# Designing a minibinder against Treponema TfoX

A surface that mixes hydrocarbon side chains, charged groups and exposed backbone poses a chemical problem: a binder must cover the oily parts while compensating any polar groups it strips of water. Here that surface belongs to competence protein TfoX from an unclassified Treponema, and the sequence may be one domain of it.

Target sequence: MTSVRDLANIGSVVAAELESVGIETAEELRALGSVRAGIVLKANHFHVCASKLYGLEGAIRGVRWHDIPEDERRRLRRELEGFGGDSQG

Starting binder, 75 residues: NELEELARALESGEIKSPEEFRAALRRFYEAVKRGAGPSTREAKKILTKFMIRFADELGDEEMERIYRLIRRLLN

The two are predicted to dock like this:
């Protein structure tokens, strides 16, 4: 088992946030996916900016988040922002 | 109460399938709509662990329902 603290792209602040909501291992983060993990963080009143979302995905893929294609990054943002309501503006 | 029993069942592994989870989640959601939801940090962690365990079997609609439940528990 690999702690989320050991993942590239995951700093100590984000690792502590993930642990506090019950996402403790790399395997658990990978099972949820970056968007769903971000949704759990937002539901728990943590701020999830675009770069944090990309960091989660990079950690899952094992790449630097800058290496994630731009169109995929836009898709991740759209999915995260669209979750939880039909009228968010 | 019923929400504490759900939390215990998730921790103990008594909920073994997505079907059992969906039934429990429906009862949870109805209780939250009536204003009977818990305000405990532990209940939301348990919902998160369950989402992790069944992540490959949950669809977007079910995930959205879980998101709304977590938000209601915190608000």
């Amino acid at each position: 088992m690999t702690s989320v603290r050991d993942l590239a792209n995951i700093g100590s602040v984000v690792a502590a946030e993930l642990e506090s909501v019950g996402i403790e291992t790399a395997e658990e983060l990978r099972a949820l996916g970056s968007v769903r993990a971000g949704i759990v963080l937002k539901a728990n009143h943590f701020h999830v900016c675009a770069s944090k979302l990309y960091g989660l995905e990079g950690a899952i893929r094992g790449v630097r988040w800058h290496d994630i294609p731009e169109d995929e990054r836009r898709r991740l943002r759209r999915e995260l922002e669209g979750f939880g309501g039909d009228s968010q503006g | 109460n019923e929400l504490e029993e759900l939390a215990r069942a998730l921790e103990s592994g008594e909920i073994k399938s997505p079907e059992e989870f969906r039934a429990a989640l429906r009862r949870f959601y109805e209780a939250v709509k009536r204003g009977a939801g818990p305000s405990t940090r532990e209940a939301k962690k348990i919902l998160t662990k369950f989402m992790i365990r069944f992540a490959d079997e949950l669809g977007d609609e079910e995930m959205e329902r879980i998101y709304r439940l977590i938000r209601r528990l915190l608000n």

All structures and binding outcomes here are computed predictions, with no measurements behind them. Each trial alters the working design, meaning the best so far. Target residues are labelled as such; all others are the binder's.

## 1. I52H/M63W

Problem: I52 in helix 3 rests against target E28 and L32, and M63 in helix 4 against target R36 and F83. Would I52H/M63W help or hurt the modelled interaction?

Solution: Hurt, by prediction, so the starting design stays. No reliable bound arrangement emerges. Polar histidine or bulky tryptophan may fit poorly, but their effects cannot be separated.

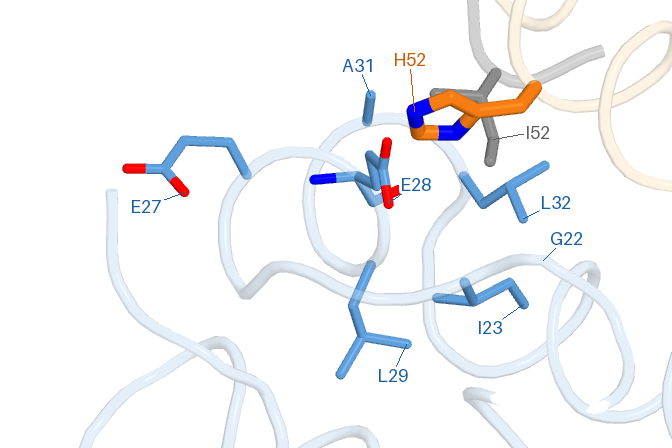
I52H near target E28 and L32, with the old side chain gray, the new one orange and target residues blue. Throughout, dashed lines are the polar contacts of just the one model drawn; the description keeps to bonds found in a majority of the models.

## 2. K44A/R71S

Problem: K44 in helix 3 hydrogen-bonds to target N44. R71 in helix 4 bonds to the backbone of target K42 and touches target A43. Does K44A/R71S improve predicted binding, or is it a liability?

Solution: It improves predicted binding, and both changes are kept. Those bonds vanish, S71 still touches target A43, and L74 trades packing for a backbone hydrogen bond with target H45. Perhaps immobilizing two long side chains costs more than their bonds repay.

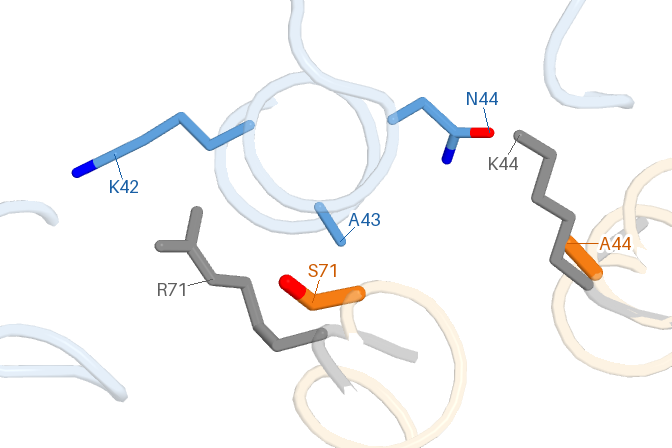
R71S and K44A beside target K42, A43 and N44.

## 3. L74T/N75Q

Problem: L74, ending helix 4, touches target N44 and has a backbone hydrogen bond with target H45, which terminal N75 only grazes. Is predicted binding impaired by L74T/N75Q?

Solution: Not at all; it is predicted to be enhanced, and the pair is kept. T74 hydrogen-bonds to target H45 and the backbone of target A43, while S71 gains a backbone bond with target H45. Q75 remains peripheral. The new hydroxyl plausibly suits this polar edge, offsetting losses that include D60's salt bridge to target R36.

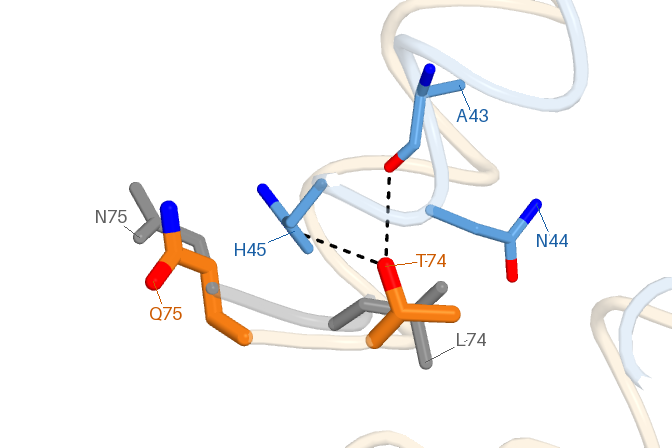
L74T and N75Q beside target A43, N44 and H45.

## 4. K45H/Y67L

Problem: K45 in helix 3 lies against target V21 and G22, and Y67 in helix 4 against target I39, K42 and A43. What's the likely effect of K45H/Y67L?

Solution: Likely no real change, so the working design stands. H45 makes only glancing contact, while L67 meets target R36, I39 and F83. New packing may balance what is lost.

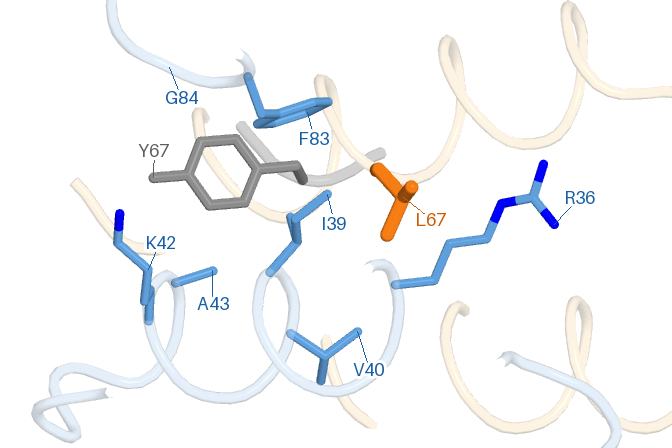
Y67L among target R36, I39, K42, A43 and F83.

## 5. I52N/L58Q

Problem: I52 contacts target E28 and L32, and loop residue L58 has a backbone hydrogen bond with target R36. Would I52N/L58Q help or hurt the modelled interaction?

Solution: Hurt, and badly, in the prediction; the pair is dropped. The binder can no longer be placed with confidence. Replacing two hydrocarbon side chains with amides may weaken packing at the interface or within the binder.

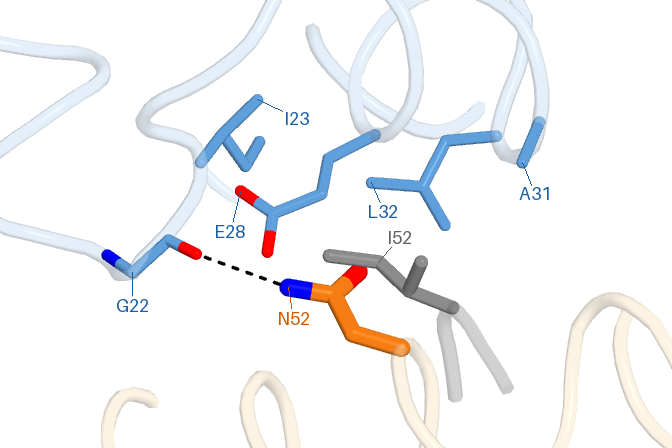
I52N near target E28, A31 and L32.

## 6. K49Y/M63W

Problem: K49 in helix 3 forms salt bridges with target E24 and E28 and bonds to the backbone of target G22. M63 touches target R36 and F83. Does K49Y/M63W improve predicted binding, or is it a liability?

Solution: It's a large predicted liability and is discarded. W63 spreads across target L32, R36, I39, V40 and F83, but Y49 finds no lasting partner. Broader packing apparently cannot replace the lysine's charge pairing, and tryptophan may itself crowd the site.

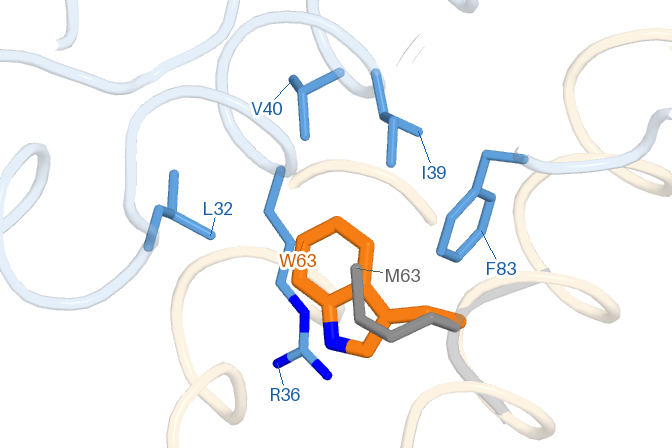
M63W among target L32, R36, I39, V40 and F83.

## 7. K49I/T74V

Problem: K49 pairs with target E24 and E28, while T74 hydrogen-bonds to target A43 and H45. Is predicted binding impaired by K49I/T74V?

Solution: Yes, predicted binding is severely impaired, and neither change stays. I49 loses steady contact, and V74 touches target N44 and H45 without hydrogen bonds. Valine has threonine's shape but no hydroxyl, so lost polar bonding at either or both positions is the likely cause.

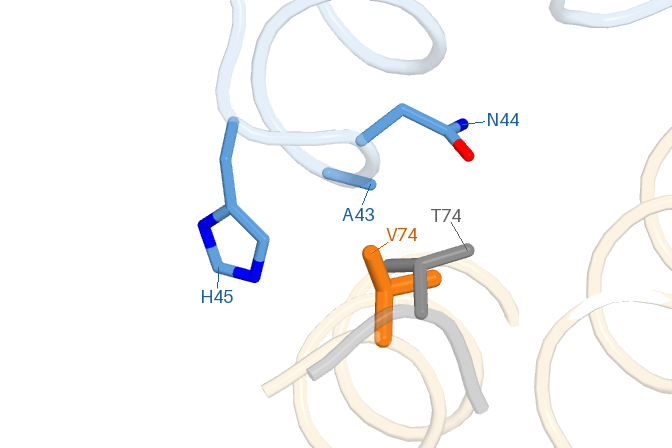
T74V beside target A43, N44 and H45.

## 8. A55P/E64A

Problem: Loop residue A55 has a backbone hydrogen bond with target R36, and E64 in helix 4 touches target F83. What's the likely effect of A55P/E64A?

Solution: A gain in binding is expected, and both changes join the working design. Their contacts persist, while T48, M51 and M63 add packing against target V40, L32 and I39, respectively. Proline may stiffen the loop, and alanine may suit an aromatic neighbour better than glutamate does.

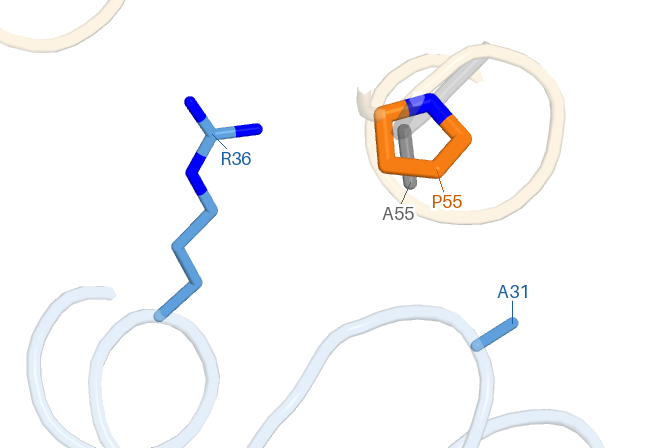
A55P near target A31 and R36.

## 9. L58V/M63L

Problem: L58 has its backbone bond with target R36, and M63 contacts target R36, I39 and F83. Would L58V/M63L help or hurt the modelled interaction?

Solution: Hurt greatly, by prediction, so the pair is dropped. V58 keeps the bond, but the binder shifts: L63 touches only target R36, and T48 and M51 leave target V40. Valine's branching near the backbone might distort the loop, though this trial alone cannot assign blame.

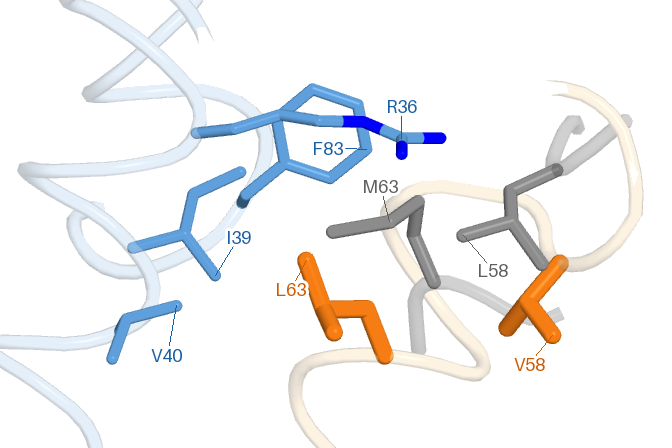
M63L and L58V near target R36, I39, V40 and F83.

## 10. T48W

Problem: T48 in helix 3 sits against target V40. Does T48W improve predicted binding, or is it a liability?

Solution: It's a severe predicted liability, and threonine stays. No dependable complex emerges, probably because the large indole ring lacks room where the helix approaches the target.

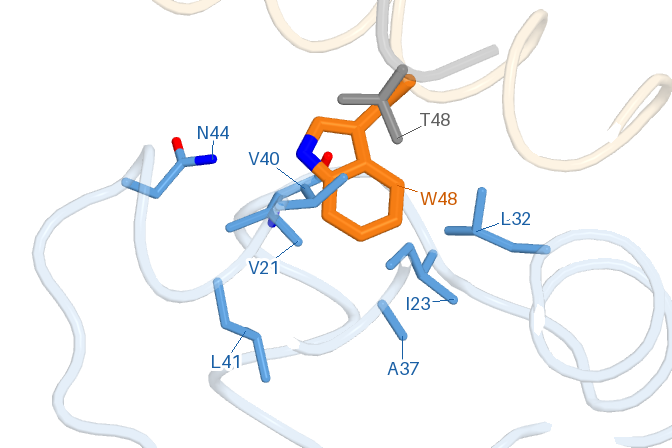
T48W, with the variant laid onto the earlier design's pose, near target V21, I23, V40 and L41.

## 11. T40R/M63L

Problem: T40 in helix 3 has no lasting target contact, while M63 meets target R36, I39 and F83. Is predicted binding impaired by T40R/M63L?

Solution: Not at all; predicted binding is enhanced, and both changes are kept. R40 has no regular partner, and L63 touches just target R36 and F83, so contacts do not explain the gain. Leucine's acceptability here points to L58V as the trouble in trial 9.

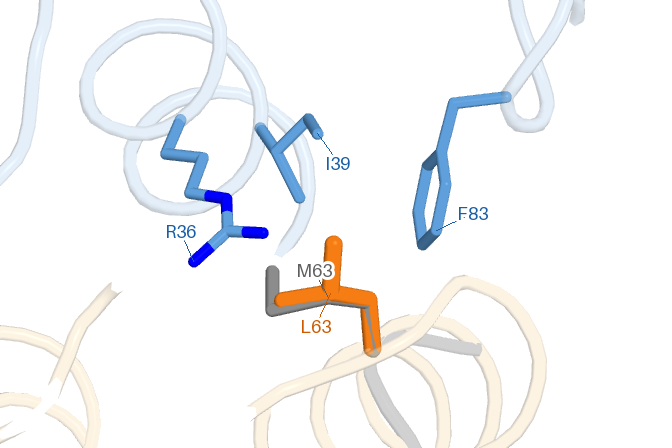
M63L beside target R36, I39 and F83.

## 12. I52Y/I70T

Problem: I52 lies against target E28 and L32, and I70 in helix 4 against target A43. What's the likely effect of I52Y/I70T?

Solution: A loss in binding is expected, so both isoleucines remain. The replacements keep those contacts and Y52 adds a hydrogen bond to target E28, but K49 loses its bonds to target G22 and E28. Tyrosine may displace a more valuable interaction than it supplies.

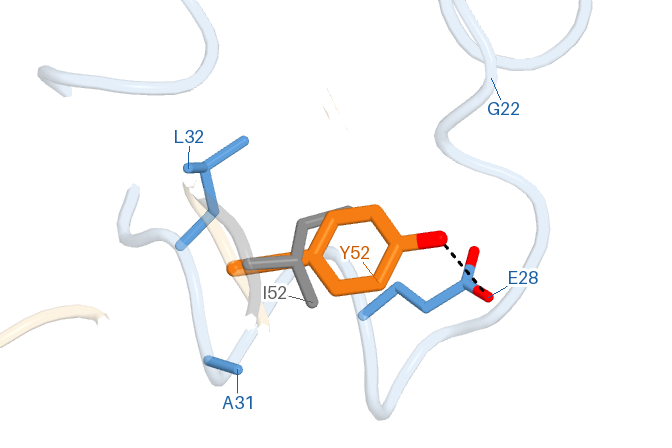
I52Y near target G22, E28, A31 and L32.

## 13. L63I/Y67M

Problem: L63 touches target R36 and F83, and Y67 spans target I39, K42, A43 and F83. Would L63I/Y67M help or hurt the modelled interaction?

Solution: Hurt, according to the prediction, and neither is kept. I63 retains both partners and M67 meets target I39, V40 and F83, but M51 loses target L32 and V40. Reshaping helix 4's side chains seems to disturb packing by helix 3.

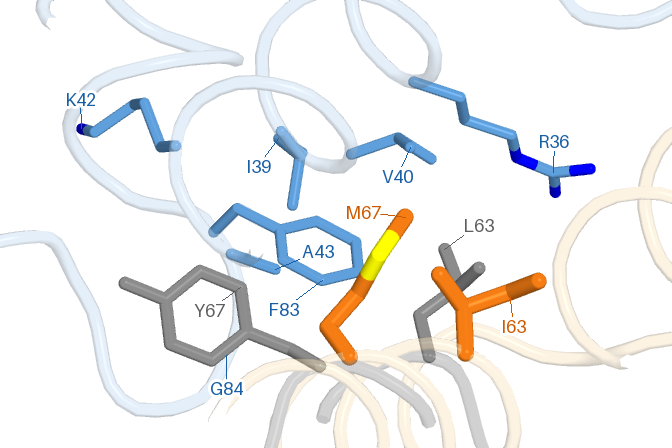
Y67M and L63I among target R36, I39, V40, A43 and F83.

## 14. L69I

Problem: L69 in helix 4 makes no persistent contact with the target. Does L69I improve predicted binding, or is it a liability?

Solution: Neither; it is predicted to be about neutral, and leucine stays. I69 also lies off the interface, where a similar hydrocarbon probably matters little.

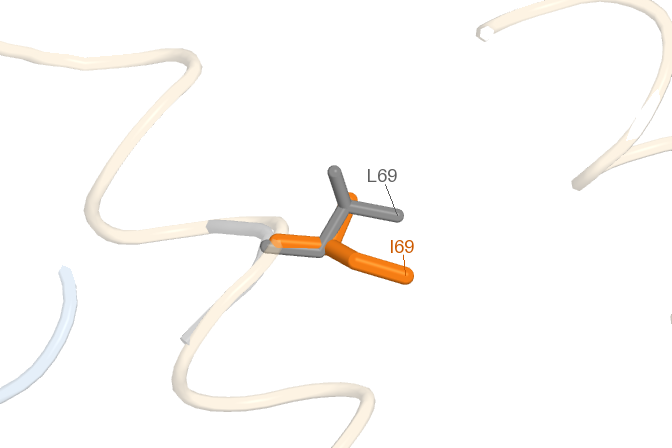
L69I, with no target residue close enough to draw.

## 15. A36P

Problem: The binder's A36 sits in a loop without a steady target partner. Is predicted binding impaired by A36P?

Solution: Not at all; it is computed to be enhanced, and proline is kept. P36 has no steady partner either, so contacts offer no explanation. Proline may restrict the loop to a useful shape.

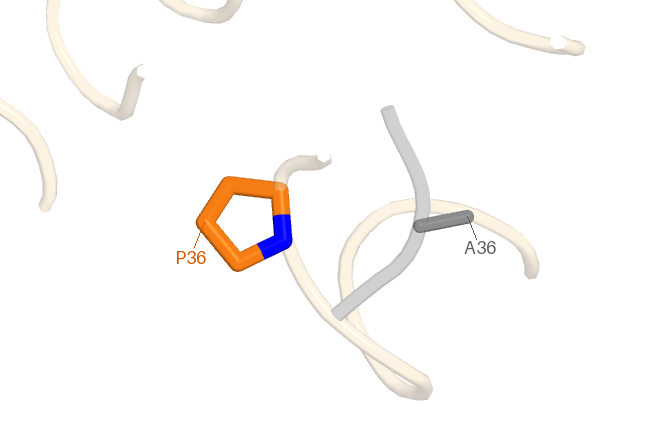
A36P, with the old binder laid onto the new pose and no target residue near enough to draw.

## 16. K45I/L58V

Problem: K45 touches target G22, and L58 has its backbone bond with target R36. What's the likely effect of K45I/L58V?

Solution: A large loss in binding is expected, and the pair is discarded. Both contacts survive, but the binder moves and K49 loses its bonds to target G22 and E24. A second shift involving V58 suggests that this side chain helps position the interface.

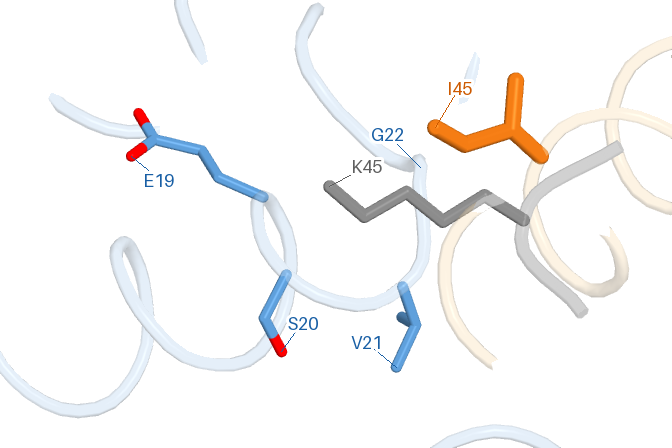
K45I near target E19, S20, V21 and G22.

## 17. I70F/T74D

Problem: I70 touches target A43, while T74 bonds to that residue's backbone and to target H45. Would I70F/T74D help or hurt the modelled interaction?

Solution: Hurt considerably, by prediction, so the working design stands. F70 still touches target A43. D74 bonds only to target H45, and S71 loses its bond there. Charged aspartate cannot donate a hydrogen bond as threonine can, which may matter alongside phenylalanine's bulk.

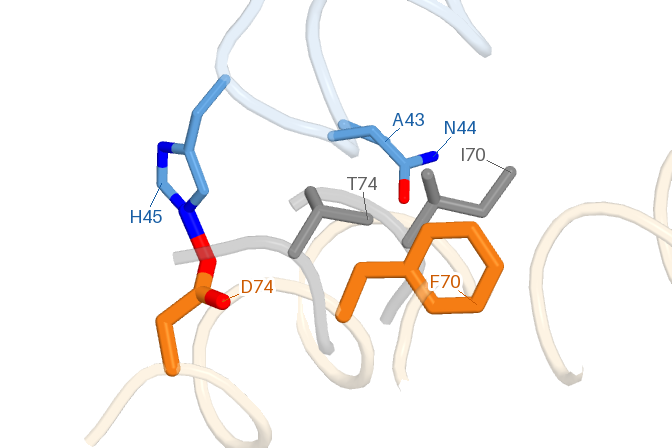
T74D and I70F near target A43, N44 and H45, with the old binder laid onto the new pose.

## 18. E5R/M51F

Problem: E5 in helix 1 has no regular target contact, while M51 in helix 3 rests on target L32 and V40. Does E5R/M51F improve predicted binding, or is it a liability?

Solution: It's a major predicted liability and is dropped. F51 only brushes target L32, the binder shifts, and T48, L63 and Y67 each lose a hydrophobic contact. A rigid ring probably fits less well than flexible methionine, though E5R may contribute.

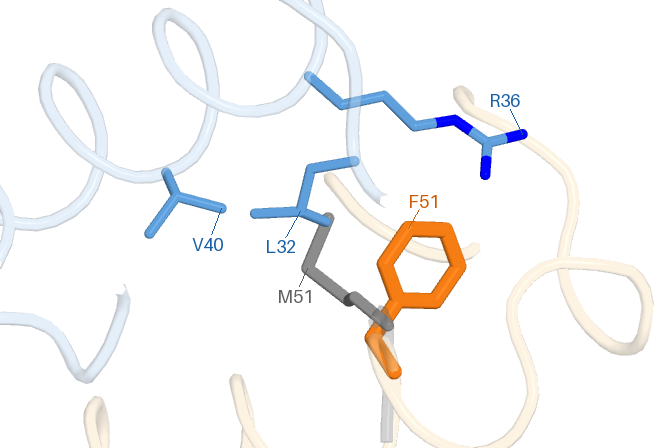
M51F near target L32, R36 and V40.

## The resulting design

The overall best is the working design from trial 15, carrying A36P/T40R/K44A/A55P/M63L/E64A/R71S/L74T/N75Q. It is predicted to bind far better than the start, with a confidently modelled interface.

Final sequence: NELEELARALESGEIKSPEEFRAALRRFYEAVKRGPGPSRREAAKILTKFMIRFPDELGDEELARIYRLISRLTQ

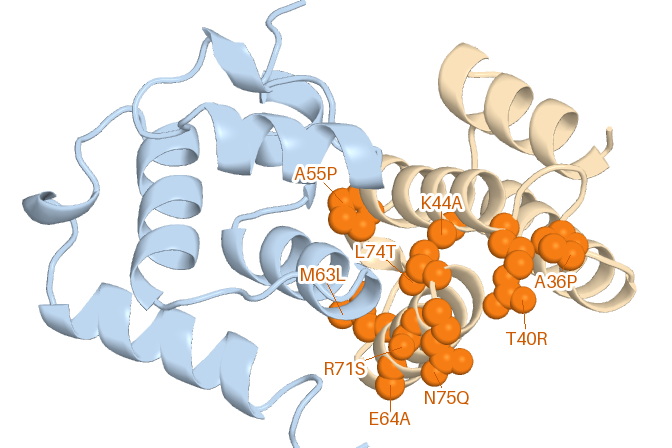
The final complex, with the target pale blue, the binder pale orange and side chains that differ from the start as orange spheres.

## What this target wants from a binder

The predictions favor a closely fitted hydrophobic centre: small T48, flexible M51 and aliphatic I52 over the patch formed by target L32 and V40, with L63, A64, Y67 and I70 covering the region around target I39, A43 and F83.

Around it, they favor specific polar partners. Positively charged K49 meets target E24 and E28, while T74 offers a hydroxyl to target A43 and H45, with small S71 nearby. P55 and L58 hold target R36 through backbone bonds, and proline at binder position 36 helps without steady contact.

The predictions disfavor tryptophan at binder position 48. Less certainly, since these changes come in pairs, they disfavor large rings at 51 or 63, polar residues at 52, replacing L58, and removing K49's charge or T74's hydroxyl. Extra contacts alone are a poor guide: D60's salt bridge to target R36 returns in several designs predicted to bind far worse.